# Computed side-chain substitutions in a minibinder against a helix-turn-helix transcriptional regulator from Alcaligenaceae

Target, helix-turn-helix transcriptional regulator (possibly one domain of it): MNVTHTAAAGRAFTGRGPVDAIRPEGLYRWKEFADRIPYSRETWRQRVNAGTAPKPAQQTGACTAWRGQDLLDWLADPMGYKAPSPETA

Starting minibinder, 76 residues: NEEEDADEPSDDPAENRRFALFMRPFKRIVIRKARQGMSMREFARRIRGSGFSPRFARRMIRRTRRILRRLRRAQQ

All structures here are computed, and every reported effect rests on how a structure prediction model scored the interface, not on a measurement.

## Helix 1 beside the target's residues 75 to 79

The first design carried Pro25Tyr, in helix 1 of the binder. Predicted affinity rose, and the mutation was kept. Pro25 had made no lasting contact with the target, whereas Tyr25 lay against the target's Arg36 and Leu75. The larger aromatic side chain probably helped by covering surface that proline had left open.

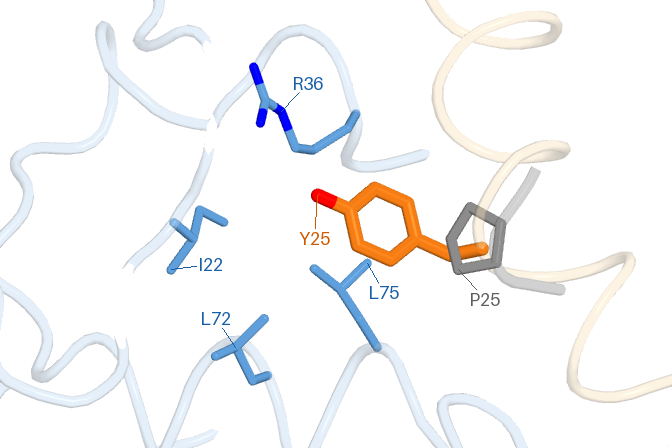
Close-up of Pro25Tyr, with the old side chain in gray, the new one in orange and target residues including Arg36 and Leu75 in blue. These views use one predicted model apiece and draw its polar contacts as dashes; some don't hold up in repeat predictions, and the text doesn't count them.

Ile29Tyr, one helical turn further along, came next. It was predicted to boost binding and joined the running best. Ile29 had touched the target's Ala76 and Pro78; Tyr29 instead met Asp77, Pro78 and Met79. A likely reason is that tyrosine is both larger and partly polar, which suits a patch where an acidic residue sits among nonpolar ones.

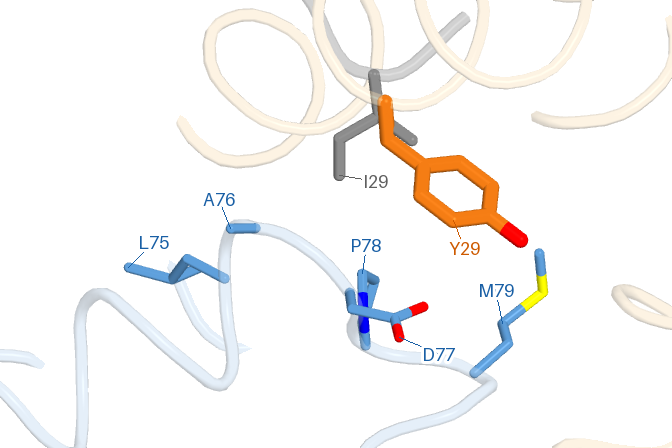
Close-up of Ile29Tyr with the target's Ala76, Asp77, Pro78 and Met79.

## Helix 2 and the loop that follows it

The next design combined Arg46Val in helix 2 with Phe52Trp in the loop after it. Predicted affinity fell sharply, so the running best kept Arg46 and Phe52. The contacts do not explain the drop: Val46 still touched the target's Met79, as Arg46 had, and Trp52 still met Pro38, Tyr39 and Met79, as Phe52 had. Nor can the loss be assigned to either mutation, since the two were made together.

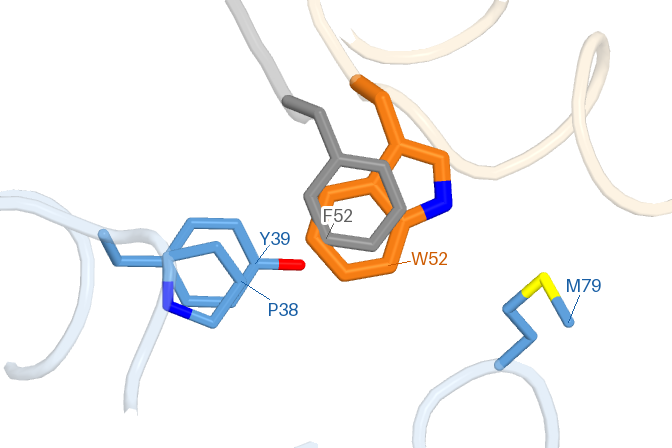
Close-up of Phe52Trp with the target's Pro38, Tyr39 and Met79.

## Positions 29, 22 and 26 on helix 1

Tyr29Arg was predicted to diminish binding severely and was dropped. Arg29 formed a salt bridge with the target's Asp77, but contact with Pro78 and Met79 disappeared. Elsewhere, the binder's Arg18 lost its hydrogen bonds to the backbone of the target's Ala34 and Ile37. The new charge pairing apparently did not make up for the nonpolar contact that the tyrosine had supplied.

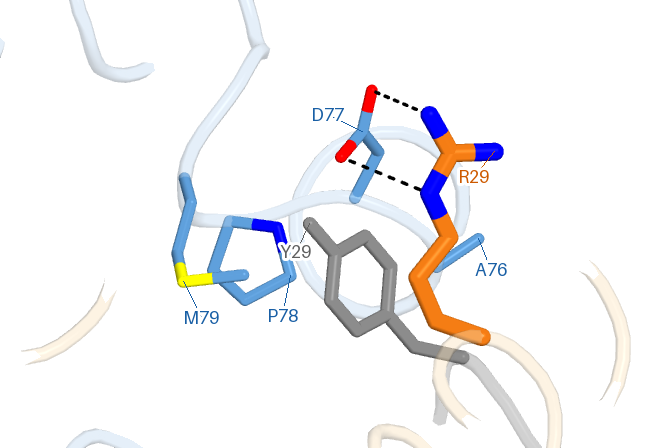
Close-up of Tyr29Arg with the target's Ala76, Asp77, Pro78 and Met79.

With Phe22Tyr, predicted affinity again fell a long way, and Phe22 stayed in the running best. Phe22 had rested against the target's Pro38, Trp74, Leu75 and Pro78. Tyr22 kept all of these except Trp74, and the binder's Phe26 lost its contact with Pro78. The two side chains are close in size, so the added polar hydroxyl is the likelier culprit in this largely nonpolar site.

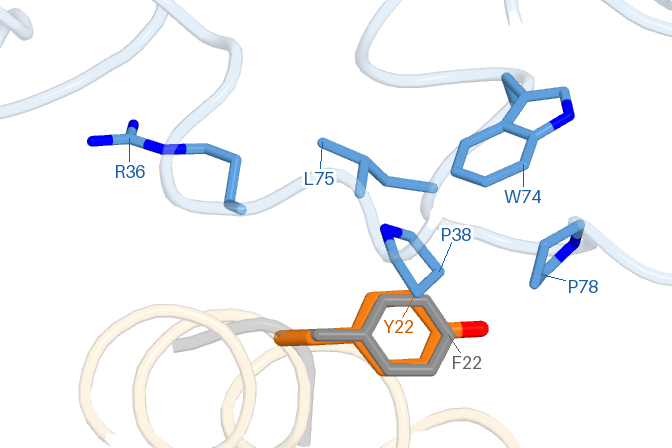
Close-up of Phe22Tyr with the target's Arg36, Pro38, Trp74, Leu75 and Pro78.

Phe26Met followed, one turn along the same helix. Binding was predicted to weaken, though less drastically than with Phe22Tyr, and the mutation was not carried forward. Phe26 had touched both Pro78 and Met79 of the target; Met26 reached only Met79. Methionine is nonpolar too, which suggests that the aromatic ring itself mattered for covering the proline.

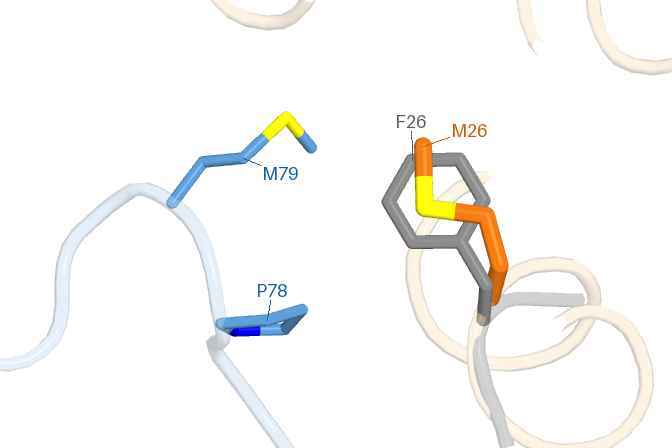
Close-up of Phe26Met with the target's Pro78 and Met79.

## Helix 1 and the loop changed together

Phe22Tyr + Gly51Ala returned to position 22 while also changing a loop residue. The pair was predicted to cost a great deal of affinity, and neither mutation was kept. This time Tyr22 held on to the target's Pro38 and Trp74 and gained Arg36, but lost Leu75 and Pro78. Residue 51 was only marginally in contact, near Tyr39 before the change and near Tyr39, Thr43 and Arg47 after it. The result fits the earlier inference about a polar hydroxyl at position 22, although the share due to Ala51 is unknown.

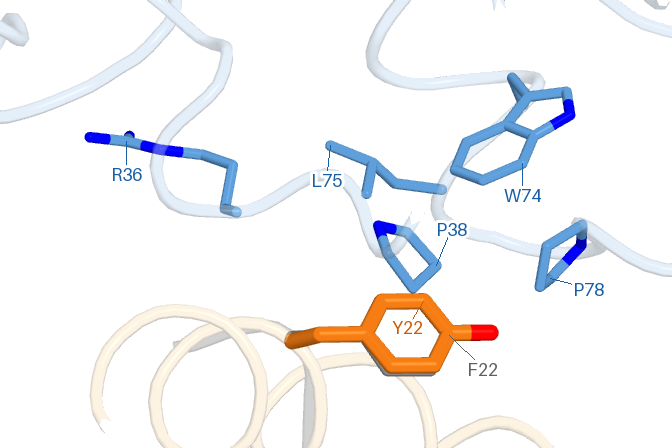
Close-up of Phe22Tyr, from the design that also carried Gly51Ala, with the target's Arg36, Pro38, Trp74, Leu75 and Pro78.

Tyr25Pro + Ser50Gly restored the starting residue in helix 1 and removed a side chain from the loop. Predicted affinity rose, and both mutations entered the running best. Pro25 now touched the target's Leu75, just as Tyr25 had. Gly50 kept the backbone hydrogen bonds to Tyr39 and Arg47 but gave up the serine's contact with Met79. Around them, the binder's Tyr29 gained Ala76 while Ile47 lost Met79. Backbone hydrogen bonds need no side chain, which may be why glycine was tolerated, but the gain belongs to the pair and cannot be divided between them.

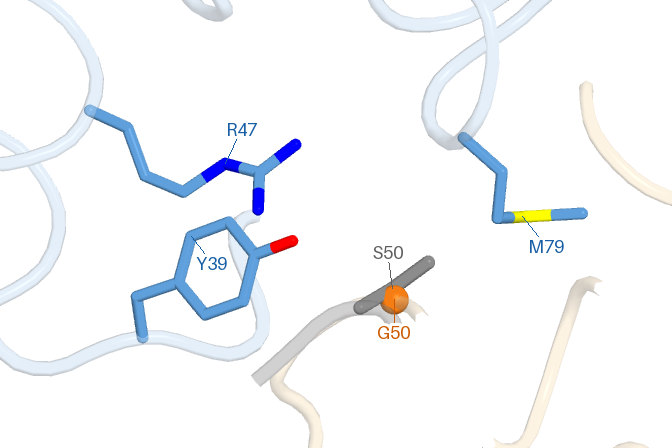
Close-up of Ser50Gly, from the design that also carried Tyr25Pro, with the target's Tyr39, Arg47 and Met79.

## Helix 3 against Pro38

Phe56Gln put a polar side chain in helix 3. Predicted affinity dropped steeply, and Phe56 was retained. Gln56 still touched the target's Pro38 and even added a hydrogen bond to its backbone. Three helix 1 contacts vanished, however: Arg18 with Arg36, Phe26 with Pro78, and Tyr29 with Ala76. It seems that one extra hydrogen bond was poor compensation for a lost aromatic, nonpolar surface.

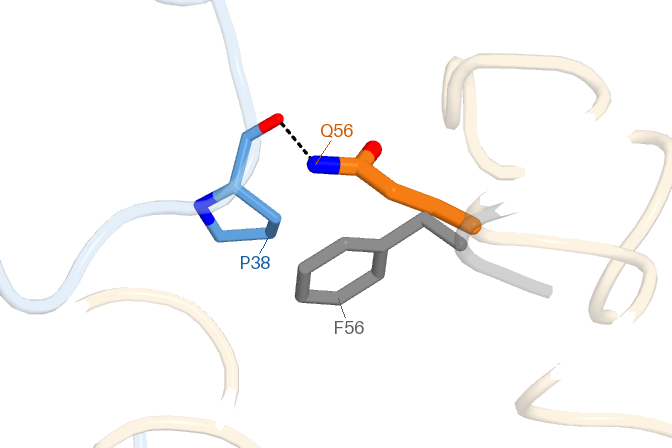
Close-up of Phe56Gln with the target's Pro38.

Phe56Leu tested a nonpolar replacement at the same place. It too was predicted to impair binding heavily, and the running best was unchanged. Leu56 remained against Pro38, yet the binder's Arg18 again lost Arg36 and Phe26 again lost Pro78. Since leucine is nonpolar but smaller and not aromatic, the phenylalanine ring itself was probably important.

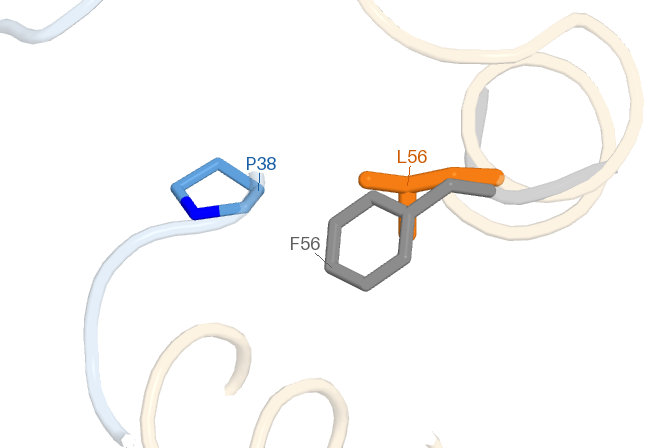
Close-up of Phe56Leu with the target's Pro38.

## Helix 1 and the loop revisited

Tyr29Ile + Phe52Met changed one residue in helix 1 and one in the loop. The combination brought a large fall in predicted affinity and was set aside. Ile29 kept the target's Ala76 but lost Asp77 and Met79, while Met52 kept Pro38 and Tyr39 but lost Met79. Ile47 of the binder picked up Met79; Arg18 let go of Arg36, and Arg32 lost its hydrogen bond to the backbone of Ala76. Replacing two aromatic side chains with nonaromatic ones plausibly cost useful surface, but their separate effects are unresolved.

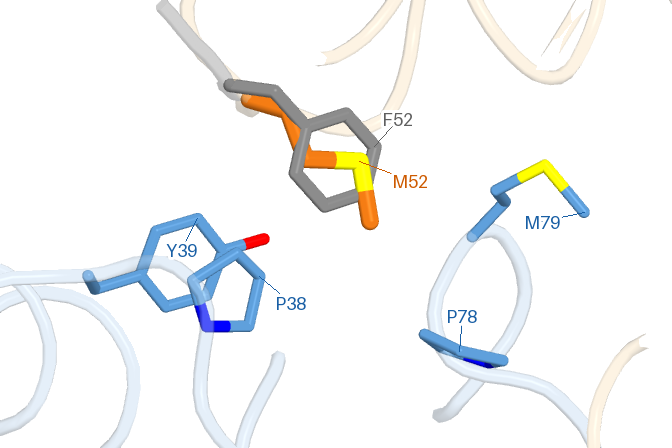
Close-up of Phe52Met, from the design that also carried Tyr29Ile, with the target's Pro38, Tyr39, Pro78 and Met79.

Pro25Arg was expected to weaken binding, by a clear but not extreme margin, so Pro25 stayed. Arg25 touched the target's Leu75 just as proline had. The one visible loss was between the binder's Tyr29 and the target's Ala76, which is thin evidence for a cause.

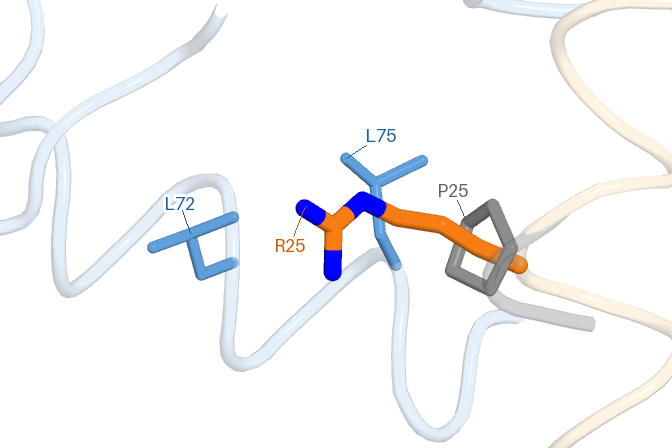
Close-up of Pro25Arg with the target's Leu72 and Leu75.

Leu21Ala lowered predicted affinity plainly, and it was not adopted. Leu21 had lain against the target's Asp35 and Arg36; Ala21 met only Arg36. The simplest inference is size: alanine is too short to cover as much of this edge.

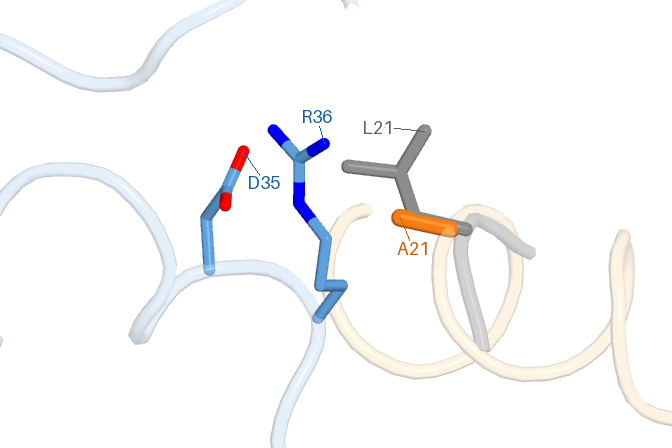
Close-up of Leu21Ala with the target's Asp35 and Arg36.

Gly50Gln placed a long polar side chain in the loop. Predicted binding suffered badly, and Gly50 remained. The backbone hydrogen bonds to Tyr39 and Arg47 survived, and Gln50 added contact with the target's Met79. In exchange, the binder's Tyr29 lost Ala76 and Phe52 lost Met79. The bulk of glutamine may have crowded out better contacts from its neighbors.

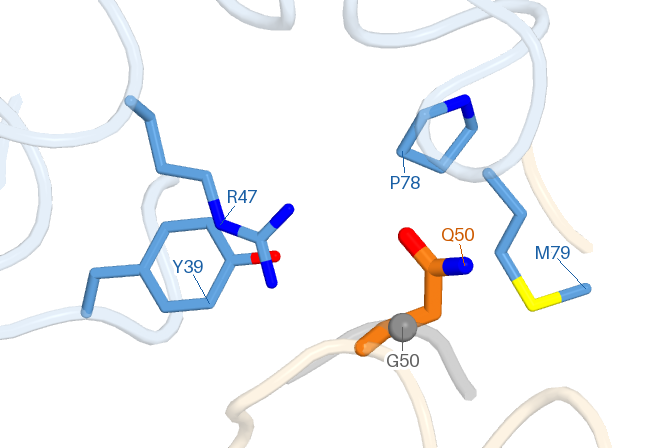
Close-up of Gly50Gln with the target's Tyr39, Arg47, Pro78 and Met79.

Pro25Ile was forecast to hurt binding strongly, more so than Pro25Arg, and was rejected. Ile25 kept the same contact with the target's Leu75, and no other contact changed. The contacts therefore give no reason for the result; a nonpolar side chain touching Leu75 was evidently not enough.

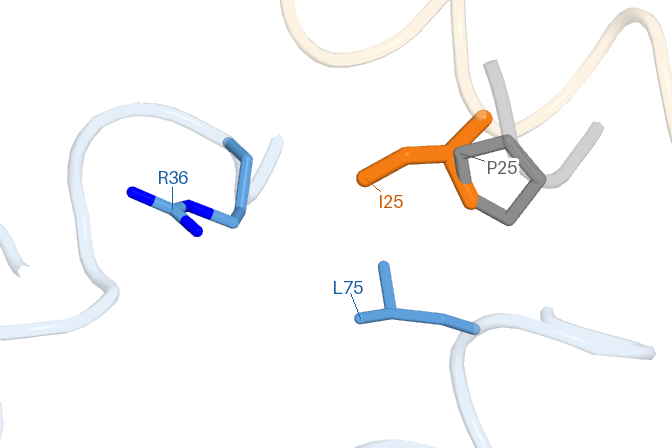
Close-up of Pro25Ile with the target's Arg36 and Leu75.

## Helix 2, helix 3 and the start of helix 1

Arg46Tyr sharply reduced predicted affinity, leaving Arg46 in place. Tyr46 still touched the target's Met79. What disappeared was the hydrogen bond from the binder's Arg32 to the backbone of Ala76, a loss that may have contributed but does not show why position 46 favored arginine.

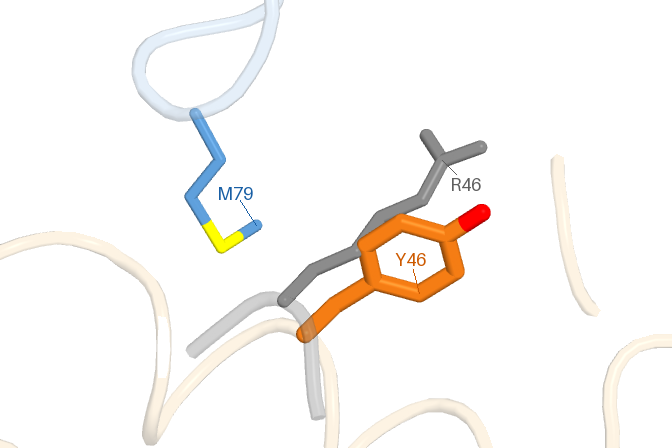
Close-up of Arg46Tyr with the target's Met79.

Phe26Leu + Phe56Tyr altered helix 1 and helix 3 at once. A steep decline in predicted affinity followed, and both phenylalanines were kept. Leu26 still met Pro78 and Met79 of the target, and Tyr56 still met Pro38; only the contact between the binder's Arg18 and the target's Arg36 was lost. These contacts account for little of the drop, and neither mutation can be singled out.

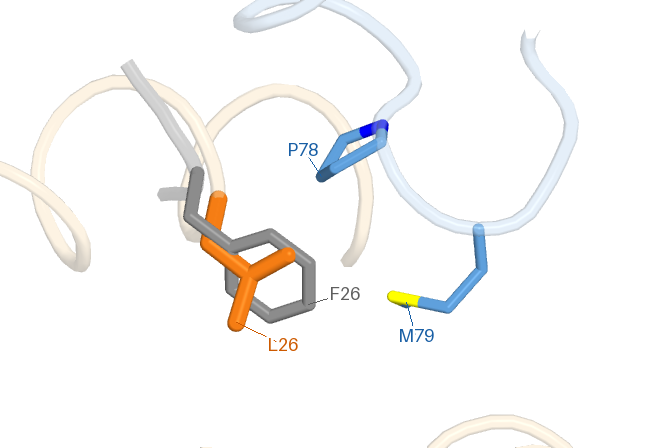
Close-up of Phe26Leu, from the design that also carried Phe56Tyr, with the target's Pro78 and Met79.

Arg18Asp reversed the charge near the start of helix 1. Predicted affinity collapsed, and Arg18 was retained. Arg18 had touched the target's Asp35, Arg36 and Ile37 and hydrogen-bonded to the backbone of Ile37. With Asp18, the model no longer placed the binder reliably, so no new contacts can be described. Repulsion between Asp18 and the target's Asp35 is a reasonable inference.

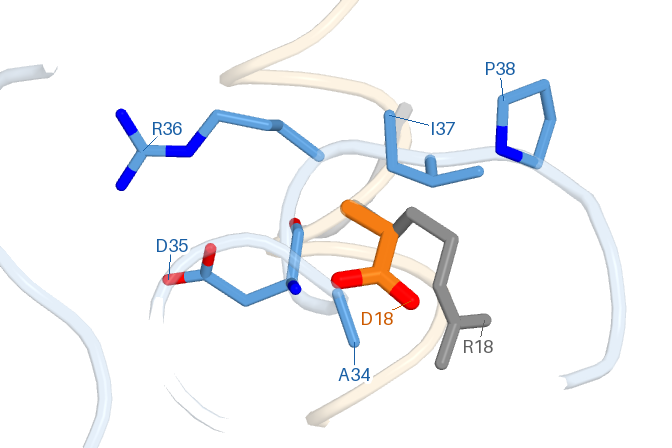
Close-up of Arg18Asp, laid onto the earlier design's pose, with the target's Ala34, Asp35, Arg36, Ile37 and Pro38.

## The assembled interface

The overall best was the design reached with Tyr25Pro + Ser50Gly. Because position 25 had returned to proline, it differed from the start only by Ile29Tyr and Ser50Gly, and its predicted affinity was far higher.

Overall best minibinder: NEEEDADEPSDDPAENRRFALFMRPFKRYVIRKARQGMSMREFARRIRGGGFSPRFARRMIRRTRRILRRLRRAQQ

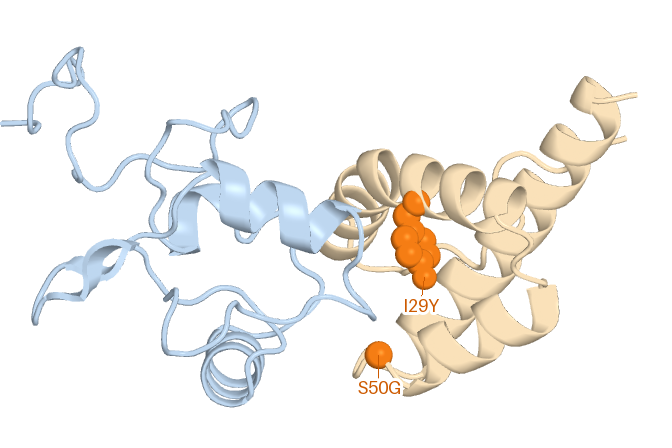
The whole final complex, with the target in pale blue, the binder in pale orange and the side chains that differ from the start as orange spheres.

## What this target wants from a binder

The predictions favored an aromatic, largely nonpolar surface against the target's Pro38, Trp74, Pro78 and Met79. Phe22 and Phe56 served it best: a hydroxyl at position 22, and glutamine or leucine at position 56, all carried large predicted costs. Phe26 was preferred to methionine, while Phe52 was replaced only alongside other mutations, so its own importance is less certain.

Position 29 favored tyrosine, which beat isoleucine in the starting background and arginine later, despite arginine's salt bridge to Asp77. At the other end of helix 1, the predictions favored a positive charge at position 18, near Asp35, and a side chain larger than alanine at position 21.

In the loop, glycine at position 50 looked suitable because the backbone made the hydrogen bonds to Tyr39 and Arg47; a bulky glutamine there is best avoided. Arginine was preferred to tyrosine at position 46, for reasons the contacts leave open. Position 25 remains ambiguous: tyrosine improved on proline at the start, yet proline returned in a successful pair, and arginine and isoleucine both did worse than proline afterwards.

The broader lesson is that keeping a contact, or adding a polar one, did not guarantee better predicted binding. Side-chain shape and the neighboring contacts deserve equal attention.